Client: My target is an HTH psq-type domain-containing protein from Photobacterium: MTREQFKVISERIFKSQNQRTAVEAVVFEGLSSYEAEKRYGVPKGTLSRNVRKYKNEVDYITTVTQA

My starting binder is this nanobody: QVQLQESGGGLVQAGGSLRLSCAASGRTDSINPMGWYRQAPGKEREFVATIGWAGRPYYADSVKGRFTISRDNAKNTVYLQMNSLKPEDTAVYYCAAVALRGGPGLGRRVSDVAYWGQGTQVTVSS

Co-folded model of the target and the binder:
């Protein structure tokens, strides 16, 4: 997914701006979940779950568009 | 920043079975579809199978019904169970991973692949 596609997806599936920014840092900037949790002030353990949620969304969208 | 390590290759008689494994390490949060390609001597690298994070598989027509791809997300590992092996399955098998960044891709085309393993030899004897 591009950054524009990420923005559209993340606004739908994540309520918190800090969570969206932290997930973006993992996906596009290569931060570990540990580093991004600290940098963007998200609760411990929540970022790994949200990265997995984003992965599942991407799977669904990619399947629908490229099946 | 993703490393892919294949294992499980070897020599097997026709009609036999082999199971390949590929462990991903490094920034594994930055990848989603993983899969397998193969390259026989003198041929181009060809798609074998791919599987997304949610577990939906896709296969090349030549292996459907004989090969099964699966993944263990907790271990960042994908597996290829190869049954009813034929001499024409002889090749170097490469693990492949698709980056979450970039355009959408299932990993069914070489252009979808961001990371490759070093390859593992599978030889099927008559």
């Amino acid at each position: 997914m591009t950054r524009e596609q990420f923005k559209v997806i993340s606004e739908r599936i994540f309520k918190s701006q800090n969570q969206r920014t932290a997930v973006e840092a993992v996906v596009f900037e290569g931060l570990s979940s540990y580093e991004a949790e600290k940098r963007y002030g998200v609760p411990k353990g929540t970022l790994s779950r949200n990265v997995r949620k984003y992965k599942n969304e991407v799977d669904y969208i990619t399947t629908v568009t490229q099946a | 920043q993703v490393q892919l390590q294949e294992s499980g290759g070897g020599l097997v008689q026709a009609g036999g079975s082999l199971r390949l494994s590929c462990a991903a390490s490094g920034r594994t949060d930055s990848i989603n579809p993983m899969g397998w390609y193969r390259q026989a001597p003198g041929k181009e690298r060809e798609f074998v199978a791919t599987i997304g994070w949610a577990g939906r598989p896709y296969y090349a027509d030549s292996v459907k019904g004989r090969f099964t791809i699966s993944r263990d997300n907790a271990k960042n590992t994908v597996y290829l169970q190869m049954n009813s092996l034929k001499p024409e399955d002889t090749a170097v098998y490469y693990c492949a991973a698709v980056a979450l960044r970039g355009g959408p891709g299932l990993g069914r085309r070489v252009s979808d692949v961001a990371y490759w393993g070093q390859g593992t030899q599978v030889t099927v004897s008559s």

What does the site look like?

Consultant: It is mostly helical, mixing hydrophobic target residues such as Val27, Phe28, Tyr54 and Val58 with charged ones such as Glu35, Lys55 and Asp59. The starting nanobody has no reliable pose on it. All structures and outcomes here are computed predictions, plausible but untested by experiment. Numbering runs sequentially along each chain, not by an antibody scheme, and "the template" means the best design so far.

Client: Which way is affinity predicted to shift with the binder's threonine 28 to histidine and glycine 102 to tyrosine?

Consultant: Downward; affinity likely drops. These mutations add rings to CDR1 and CDR3, but neither design docks reliably, so no contacts explain the drop.

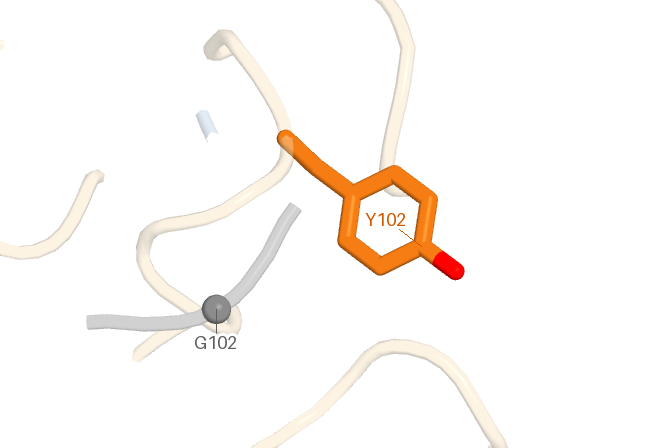
Glycine 102 to tyrosine, with the old binder overlaid on the new pose, old in gray and new in orange; target residues, blue in other close-ups, are too distant to appear. The close-ups each come from a single predicted structure, whose polar contacts are dashed; the text goes by what most predictions agree on, which may be fewer bonds.

Client: Is the variant with aspartate 29 to leucine and proline 104 to tyrosine a stronger or weaker binder than the template?

Consultant: A weaker one, by prediction. It gives up a charge and a rigid proline, and its placement stays too uncertain to show why it suffers.

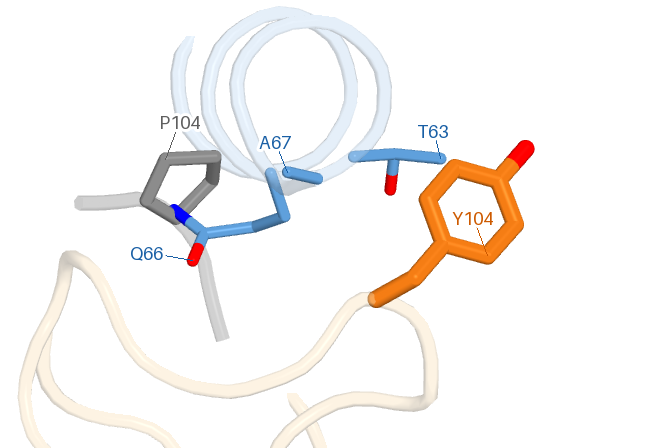
Proline 104 to tyrosine near target Thr63, Gln66 and Ala67, with the old binder overlaid on the new pose.

Client: How do tryptophan 53 to glutamate and leucine 100 to valine look for binding?

Consultant: Poor; predicted binding deteriorates. Both remove hydrophobic surface, though without a settled pose that explanation is a guess.

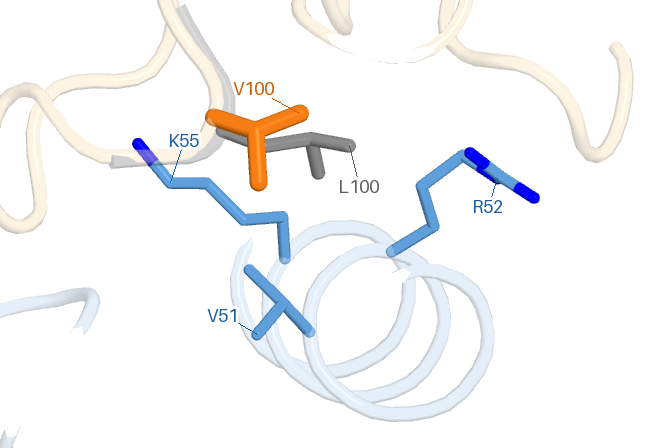
Leucine 100 to valine near target Val51, Arg52 and Lys55, with the old binder overlaid on the new pose.

Client: Tell me whether asparagine 32 to tyrosine with arginine 108 to tryptophan gains or loses affinity.

Consultant: It loses predicted affinity. The added aromatics bring no definite interface to interpret, and the starting design remains the template.

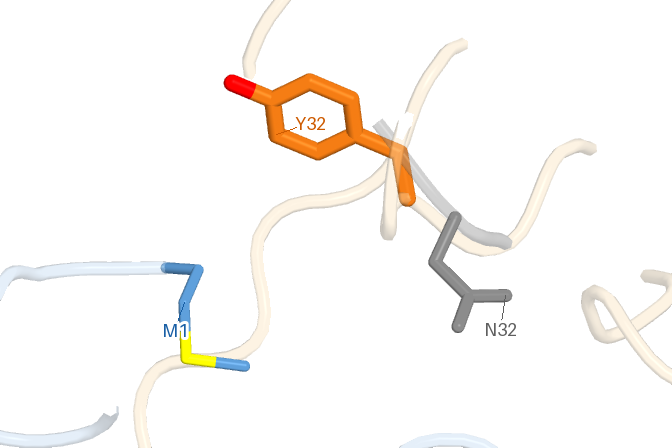
Asparagine 32 to tyrosine near target Met1, with the old binder overlaid on the new pose.

Client: Would glycine 52 to asparagine and alanine 54 to serine make it bind any differently?

Consultant: Yes, more strongly in the prediction, and a credible pose appears. In CDR2, Asn52 rests against target Asp59, while Ser54 hydrogen-bonds to target Asn56 and Asp59, also reaching the latter through its backbone. Small polar groups seem to suit this polar stretch of helix, though neither mutation can be credited alone. Both enter the template.

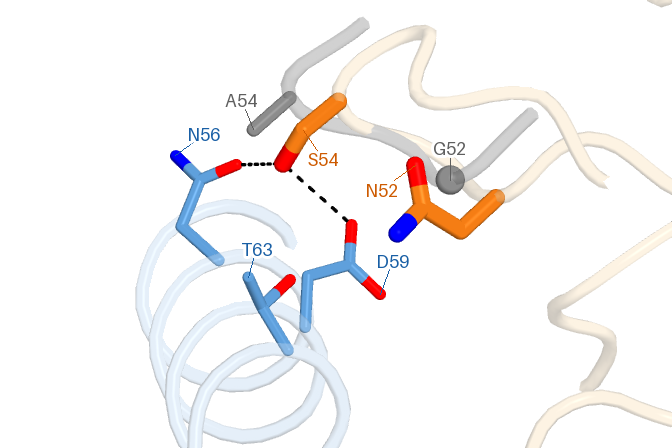
Alanine 54 to serine and glycine 52 to asparagine, with target Asn56, Asp59 and Thr63.

Client: Hypothetically, would serine 54 to tyrosine and arginine 56 to serine make binding worse or better?

Consultant: Far worse, as modelled, and the pose becomes uncertain. Tyrosine probably holds its hydroxyl too far out to replace serine's bonds to target Asn56 and Asp59. The arginine that lies against target Thr63 is also gone.

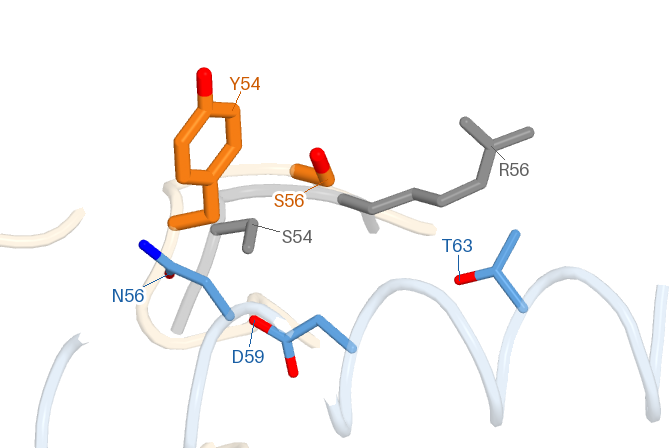
Serine 54 to tyrosine and arginine 56 to serine, with target Asn56, Asp59 and Thr63.

Client: Predict how affinity moves with leucine 100 to phenylalanine and glycine 102 to glutamate.

Consultant: Downward is the prediction, with no dependable pose. The template's Leu100 nestles against target Val27, Tyr54 and Lys55, where a ring may fit badly. Binder Gly102 has no lasting contact, but glutamate there adds charge and restricts the loop.

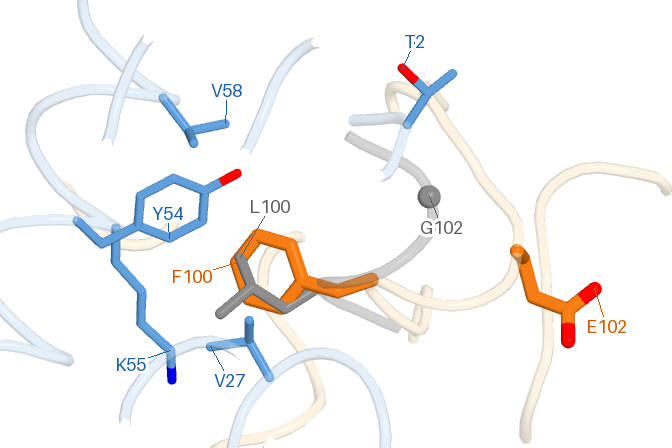
Leucine 100 to phenylalanine and glycine 102 to glutamate, with target Val27, Tyr54, Lys55 and Val58.

Client: Which describes leucine 100 to isoleucine with arginine 101 to histidine: stronger or weaker?

Consultant: A weaker predicted binder, without a clear pose. Isoleucine branches nearer the backbone, which may spoil leucine's fit, and histidine lacks the long arm that arginine lays against target Val27 and Phe28. Either could be responsible.

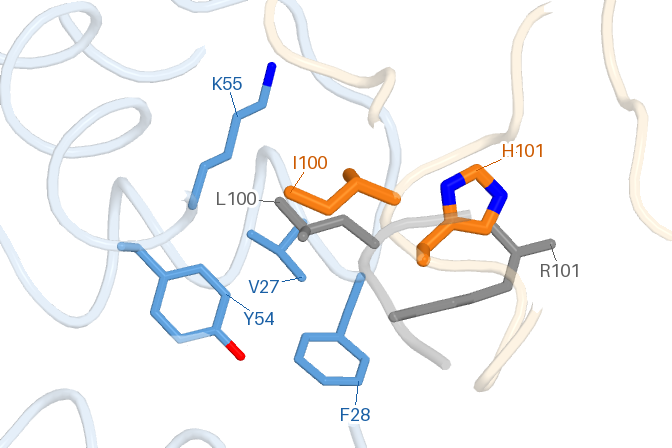
Leucine 100 to isoleucine and arginine 101 to histidine, with target Val27, Phe28, Tyr54 and Lys55.

Client: How do aspartate 29 to tyrosine and leucine 106 to histidine look?

Consultant: Very poor; computed binding deteriorates sharply and docking turns unreliable. The template's Asp29 hydrogen-bonds to the side chain and backbone of target Ser33, which a bulky tyrosine probably cannot mimic. Replacing Leu106, which leans on target Thr62 and Gln66, may contribute.

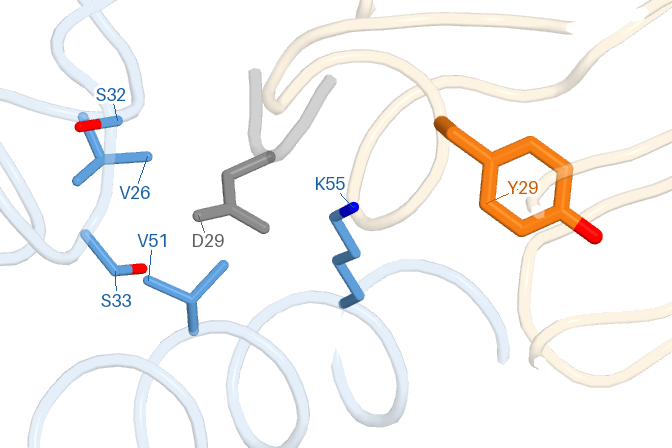
Aspartate 29 to tyrosine near target Ser32, Ser33 and Lys55, with the variant overlaid on the earlier pose.

Client: Does the variant with arginine 27 to asparagine, arginine 56 to threonine and leucine 106 to serine gain or lose affinity?

Consultant: It gains predicted affinity and becomes the template. Position 27 gives up its salt bridge to target Glu35, but asparagine bonds to the backbone of target Leu31 as well as Gly30. Binder Thr56 only grazes target Thr63, and Ser106 has no stable partner. Nearby, binder Thr28 gains a backbone bond to target Lys55, and binder Asp29 swaps the backbone of target Ser33 for target Ser48. A reseated CDR1 may outweigh the lost packing, but the mutations' shares are unknown.

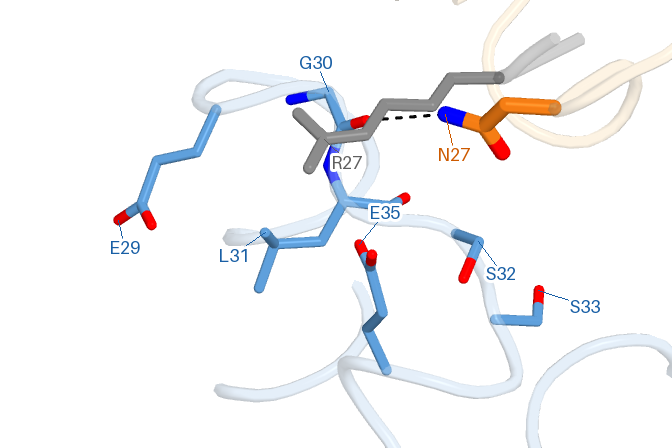
Arginine 27 to asparagine, with target Gly30, Leu31, Ser32 and Glu35.

Client: Would asparagine 27 to serine and arginine 108 to glycine change binding?

Consultant: Yes, it is expected to weaken. Serine keeps the bond to target Gly30 but misses Leu31, perhaps because it is shorter, and glycine drops a faint contact with target Gln66. Binder Asp29 also loses target Ser48, and Pro104 loses target Met1 and Thr62, although binder Ser30 gains some packing.

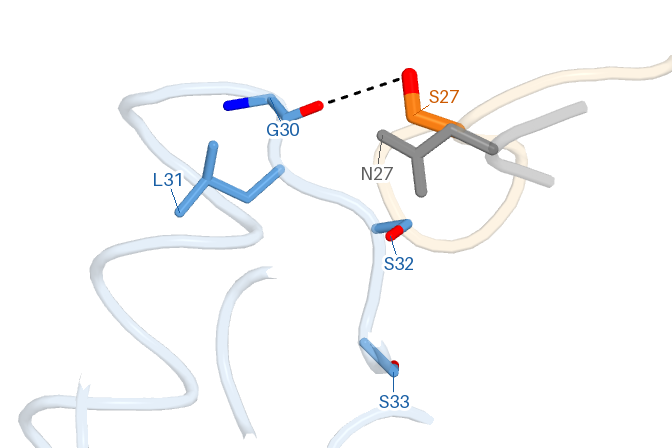
Asparagine 27 to serine, with target Gly30, Leu31, Ser32 and Ser33.

Client: Would serine 54 to glycine and glycine 102 to aspartate make it worse or better?

Consultant: Far worse by prediction, with no trustworthy pose. Glycine lacks the hydroxyl that bonds to target Asn56 and Asp59, while aspartate puts a charge where the binder brushes target Met1. Both are plausible causes.

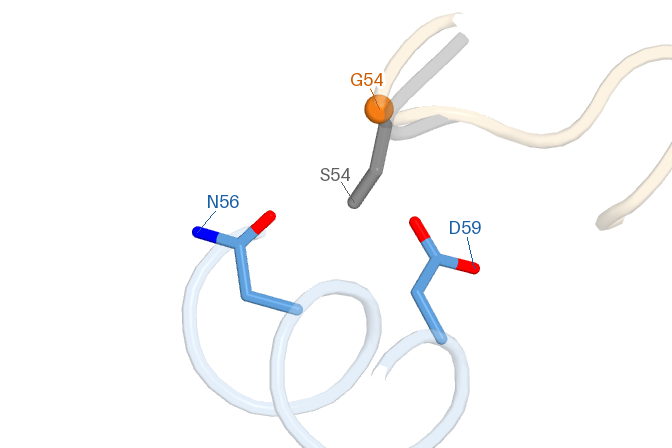
Serine 54 to glycine, with target Asn56 and Asp59.

Client: Which way does affinity go with asparagine 27 to aspartate, aspartate 29 to threonine and isoleucine 31 to glutamate?

Consultant: Steeply downward, as computed, and the pose is unresolved. In the template, these positions hydrogen-bond to target Gly30, Leu31, Ser33, Ser48 and Lys55. Aspartate cannot donate to backbone carbonyls as asparagine can, and threonine lacks a carboxylate, so that network may unravel.

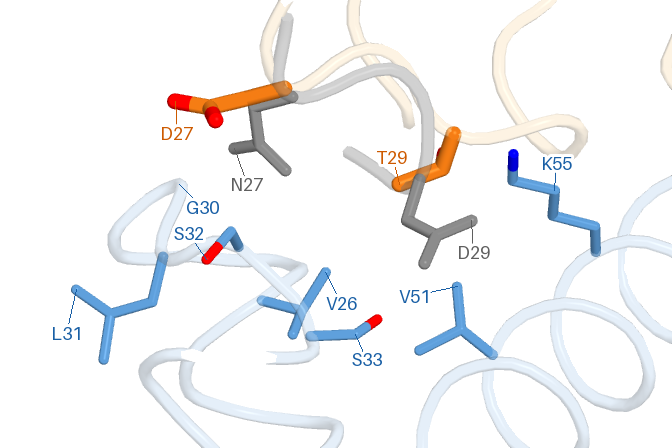
Aspartate 29 to threonine and asparagine 27 to aspartate near target Gly30, Leu31, Ser33 and Lys55, with the variant overlaid on the earlier pose.

Client: Is the variant with threonine 56 to arginine and glycine 102 to histidine stronger or weaker?

Consultant: Neither; it is predicted to bind about equivalently, so the template stays. Arginine lies more fully against target Thr63 and binder Asp29 picks up target Val51, without evident benefit. Histidine, like glycine, only skims target Met1.

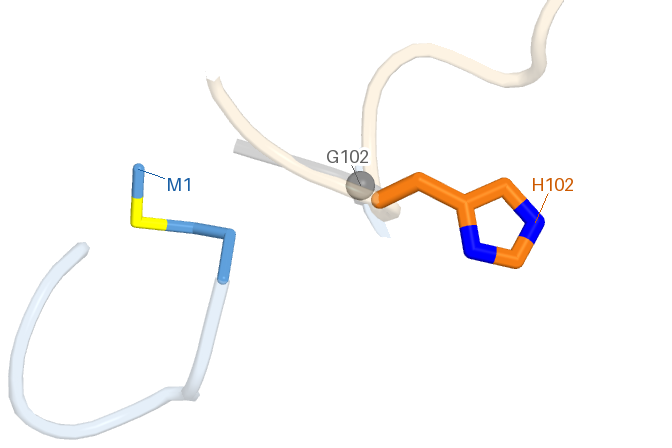
Glycine 102 to histidine, with target Met1.

Client: How do isoleucine 31 to serine and arginine 108 to tyrosine look?

Consultant: Very poor; modelled binding falls a long way, leaving no firm pose. The contacts don't explain it, since binder Ile31 bonds to target Lys55 through its backbone and Arg108 hardly reaches target Gln66. Isoleucine may help shape CDR1.

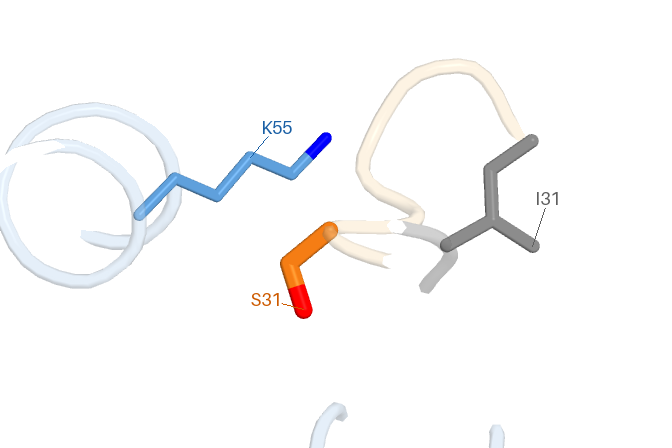
Isoleucine 31 to serine near target Lys55, with the variant overlaid on the earlier pose.

Client: Tell me whether asparagine 32 to phenylalanine with arginine 108 to glycine gains or loses affinity.

Consultant: It loses a great deal of predicted affinity, along with its defined pose. Binder Asn32 sits against target Lys55 and hydrogen-bonds to target Asp59, a bond phenylalanine's ring cannot make. The earlier variant carrying Gly108 keeps its pose, which points toward position 32 without proving it.

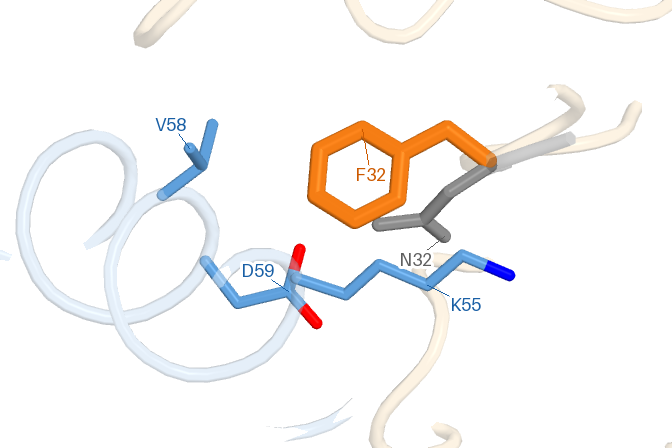
Asparagine 32 to phenylalanine, with target Lys55, Val58 and Asp59.

Client: Would asparagine 27 to arginine and glycine 102 to histidine leave it binding any differently?

Consultant: Yes, more strongly by prediction, and both join the template. Arginine trades asparagine's bonds to the target backbone for the salt bridge with target Glu35, and His102 forms a backbone-to-backbone bond with target Met1. Binder Asp29 returns from target Ser48 to the Ser33 backbone, while Pro104 loses some packing. Since improved variants carry either residue at 27, and His102 also appears in a neutral one, the benefit probably depends on the combination.

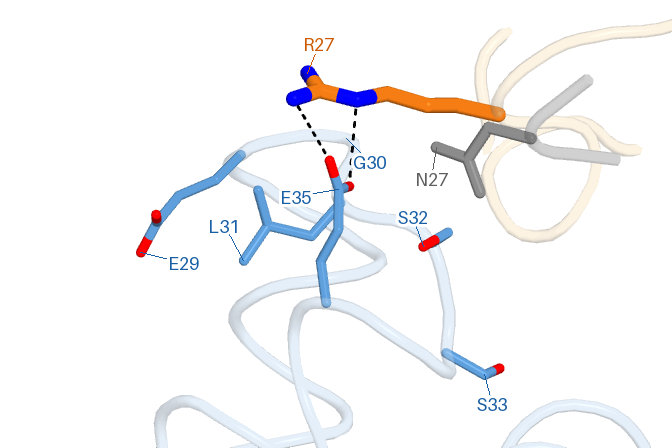
Asparagine 27 to arginine, with target Gly30, Leu31, Ser32 and Glu35.

Client: Hypothetically, would isoleucine 31 to valine and proline 104 to tyrosine be worse or better?

Consultant: Far worse for predicted binding. Valine keeps the backbone bond to target Lys55. Proline sits against target Val58 and Ile61, whereas tyrosine shifts to Ile61, Thr62 and Thr65, and binder Arg108 loses a hydrogen bond to target Gln66. Proline's compact ring may position CDR3, though valine could share the blame.

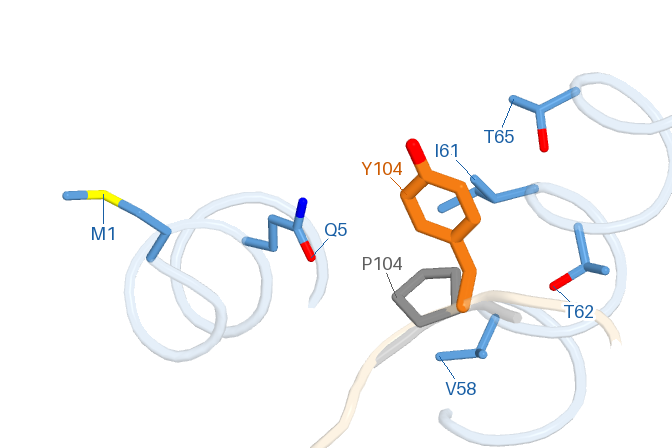
Proline 104 to tyrosine, with target Val58, Ile61, Thr62 and Thr65.

Client: Predict the direction for asparagine 52 to serine and glycine 105 to aspartate.

Consultant: Downward; expected affinity drops greatly. Serine gains a hydrogen bond to target Asp59 and aspartate gains one to target Gln66, among other new contacts. However, glycine's backbone bond to target Thr62 disappears, binder Ser54 loses target Asn56, and binder Asn32 leaves target Lys55. The new bonds apparently fail to repay that disruption.

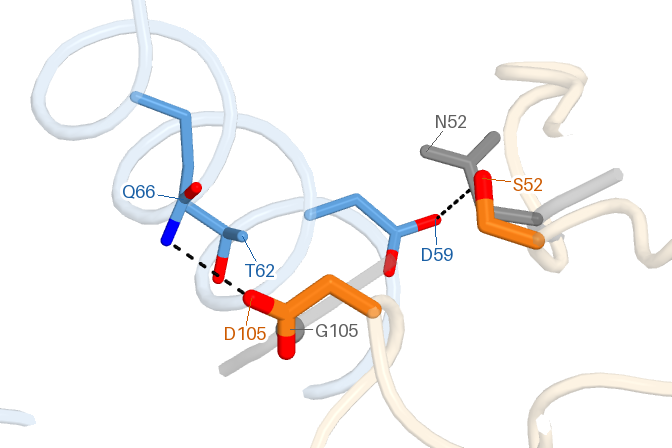
Glycine 105 to aspartate and asparagine 52 to serine, with target Asp59, Thr62 and Gln66.

Client: Which design comes out best overall?

Consultant: The template that restores Arg27 and adds His102: QVQLQESGGGLVQAGGSLRLSCAASGRTDSINPMGWYRQAPGKEREFVATINWSGTPYYADSVKGRFTISRDNAKNTVYLQMNSLKPEDTAVYYCAAVALRHGPGSGRRVSDVAYWGQGTQVTVSS

Relative to the start, it carries glycine 52 to asparagine, alanine 54 to serine, arginine 56 to threonine, glycine 102 to histidine and leucine 106 to serine. Its predicted binding is far better, with moderate confidence in the interface.

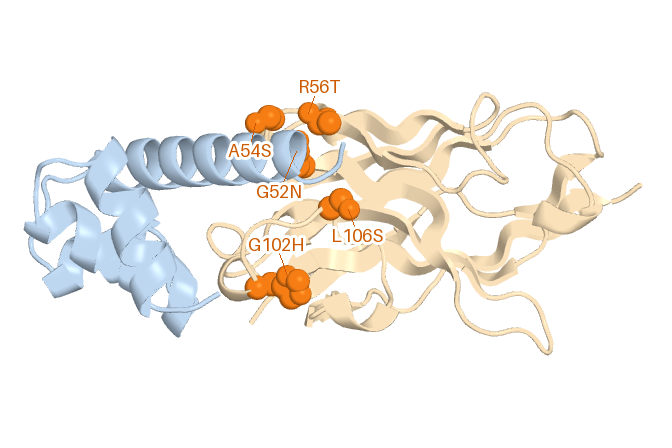
The final complex, with the target pale blue, the binder pale orange and side chains that differ from the start as orange spheres.

Client: What does this target want from a binder?

Consultant: The predictions favor compact polar residues around target Asp59 and Asn56, supplied by binder Asn32, Asn52 and Ser54, with Trp53 against target Arg52 and Lys55. In CDR1, they favor aspartate at 29 for target Ser33, isoleucine at 31, and arginine at 27 for target Glu35, with asparagine an alternative. In CDR3, they favor Leu100, Arg101 and Pro104 across target Val27, Phe28, Tyr54, Val58 and Ile61, plus backbone bonds from His102 to target Met1 and from Gly105 to target Thr62. Binder positions 56 and 106 can be small.

Because the mutations come in groups, the cautions are inferences. The predictions disfavor aromatics at binder positions 29, 32, 54 and 104, acids at 31, 102 and 105, and any of the tested replacements for Leu100.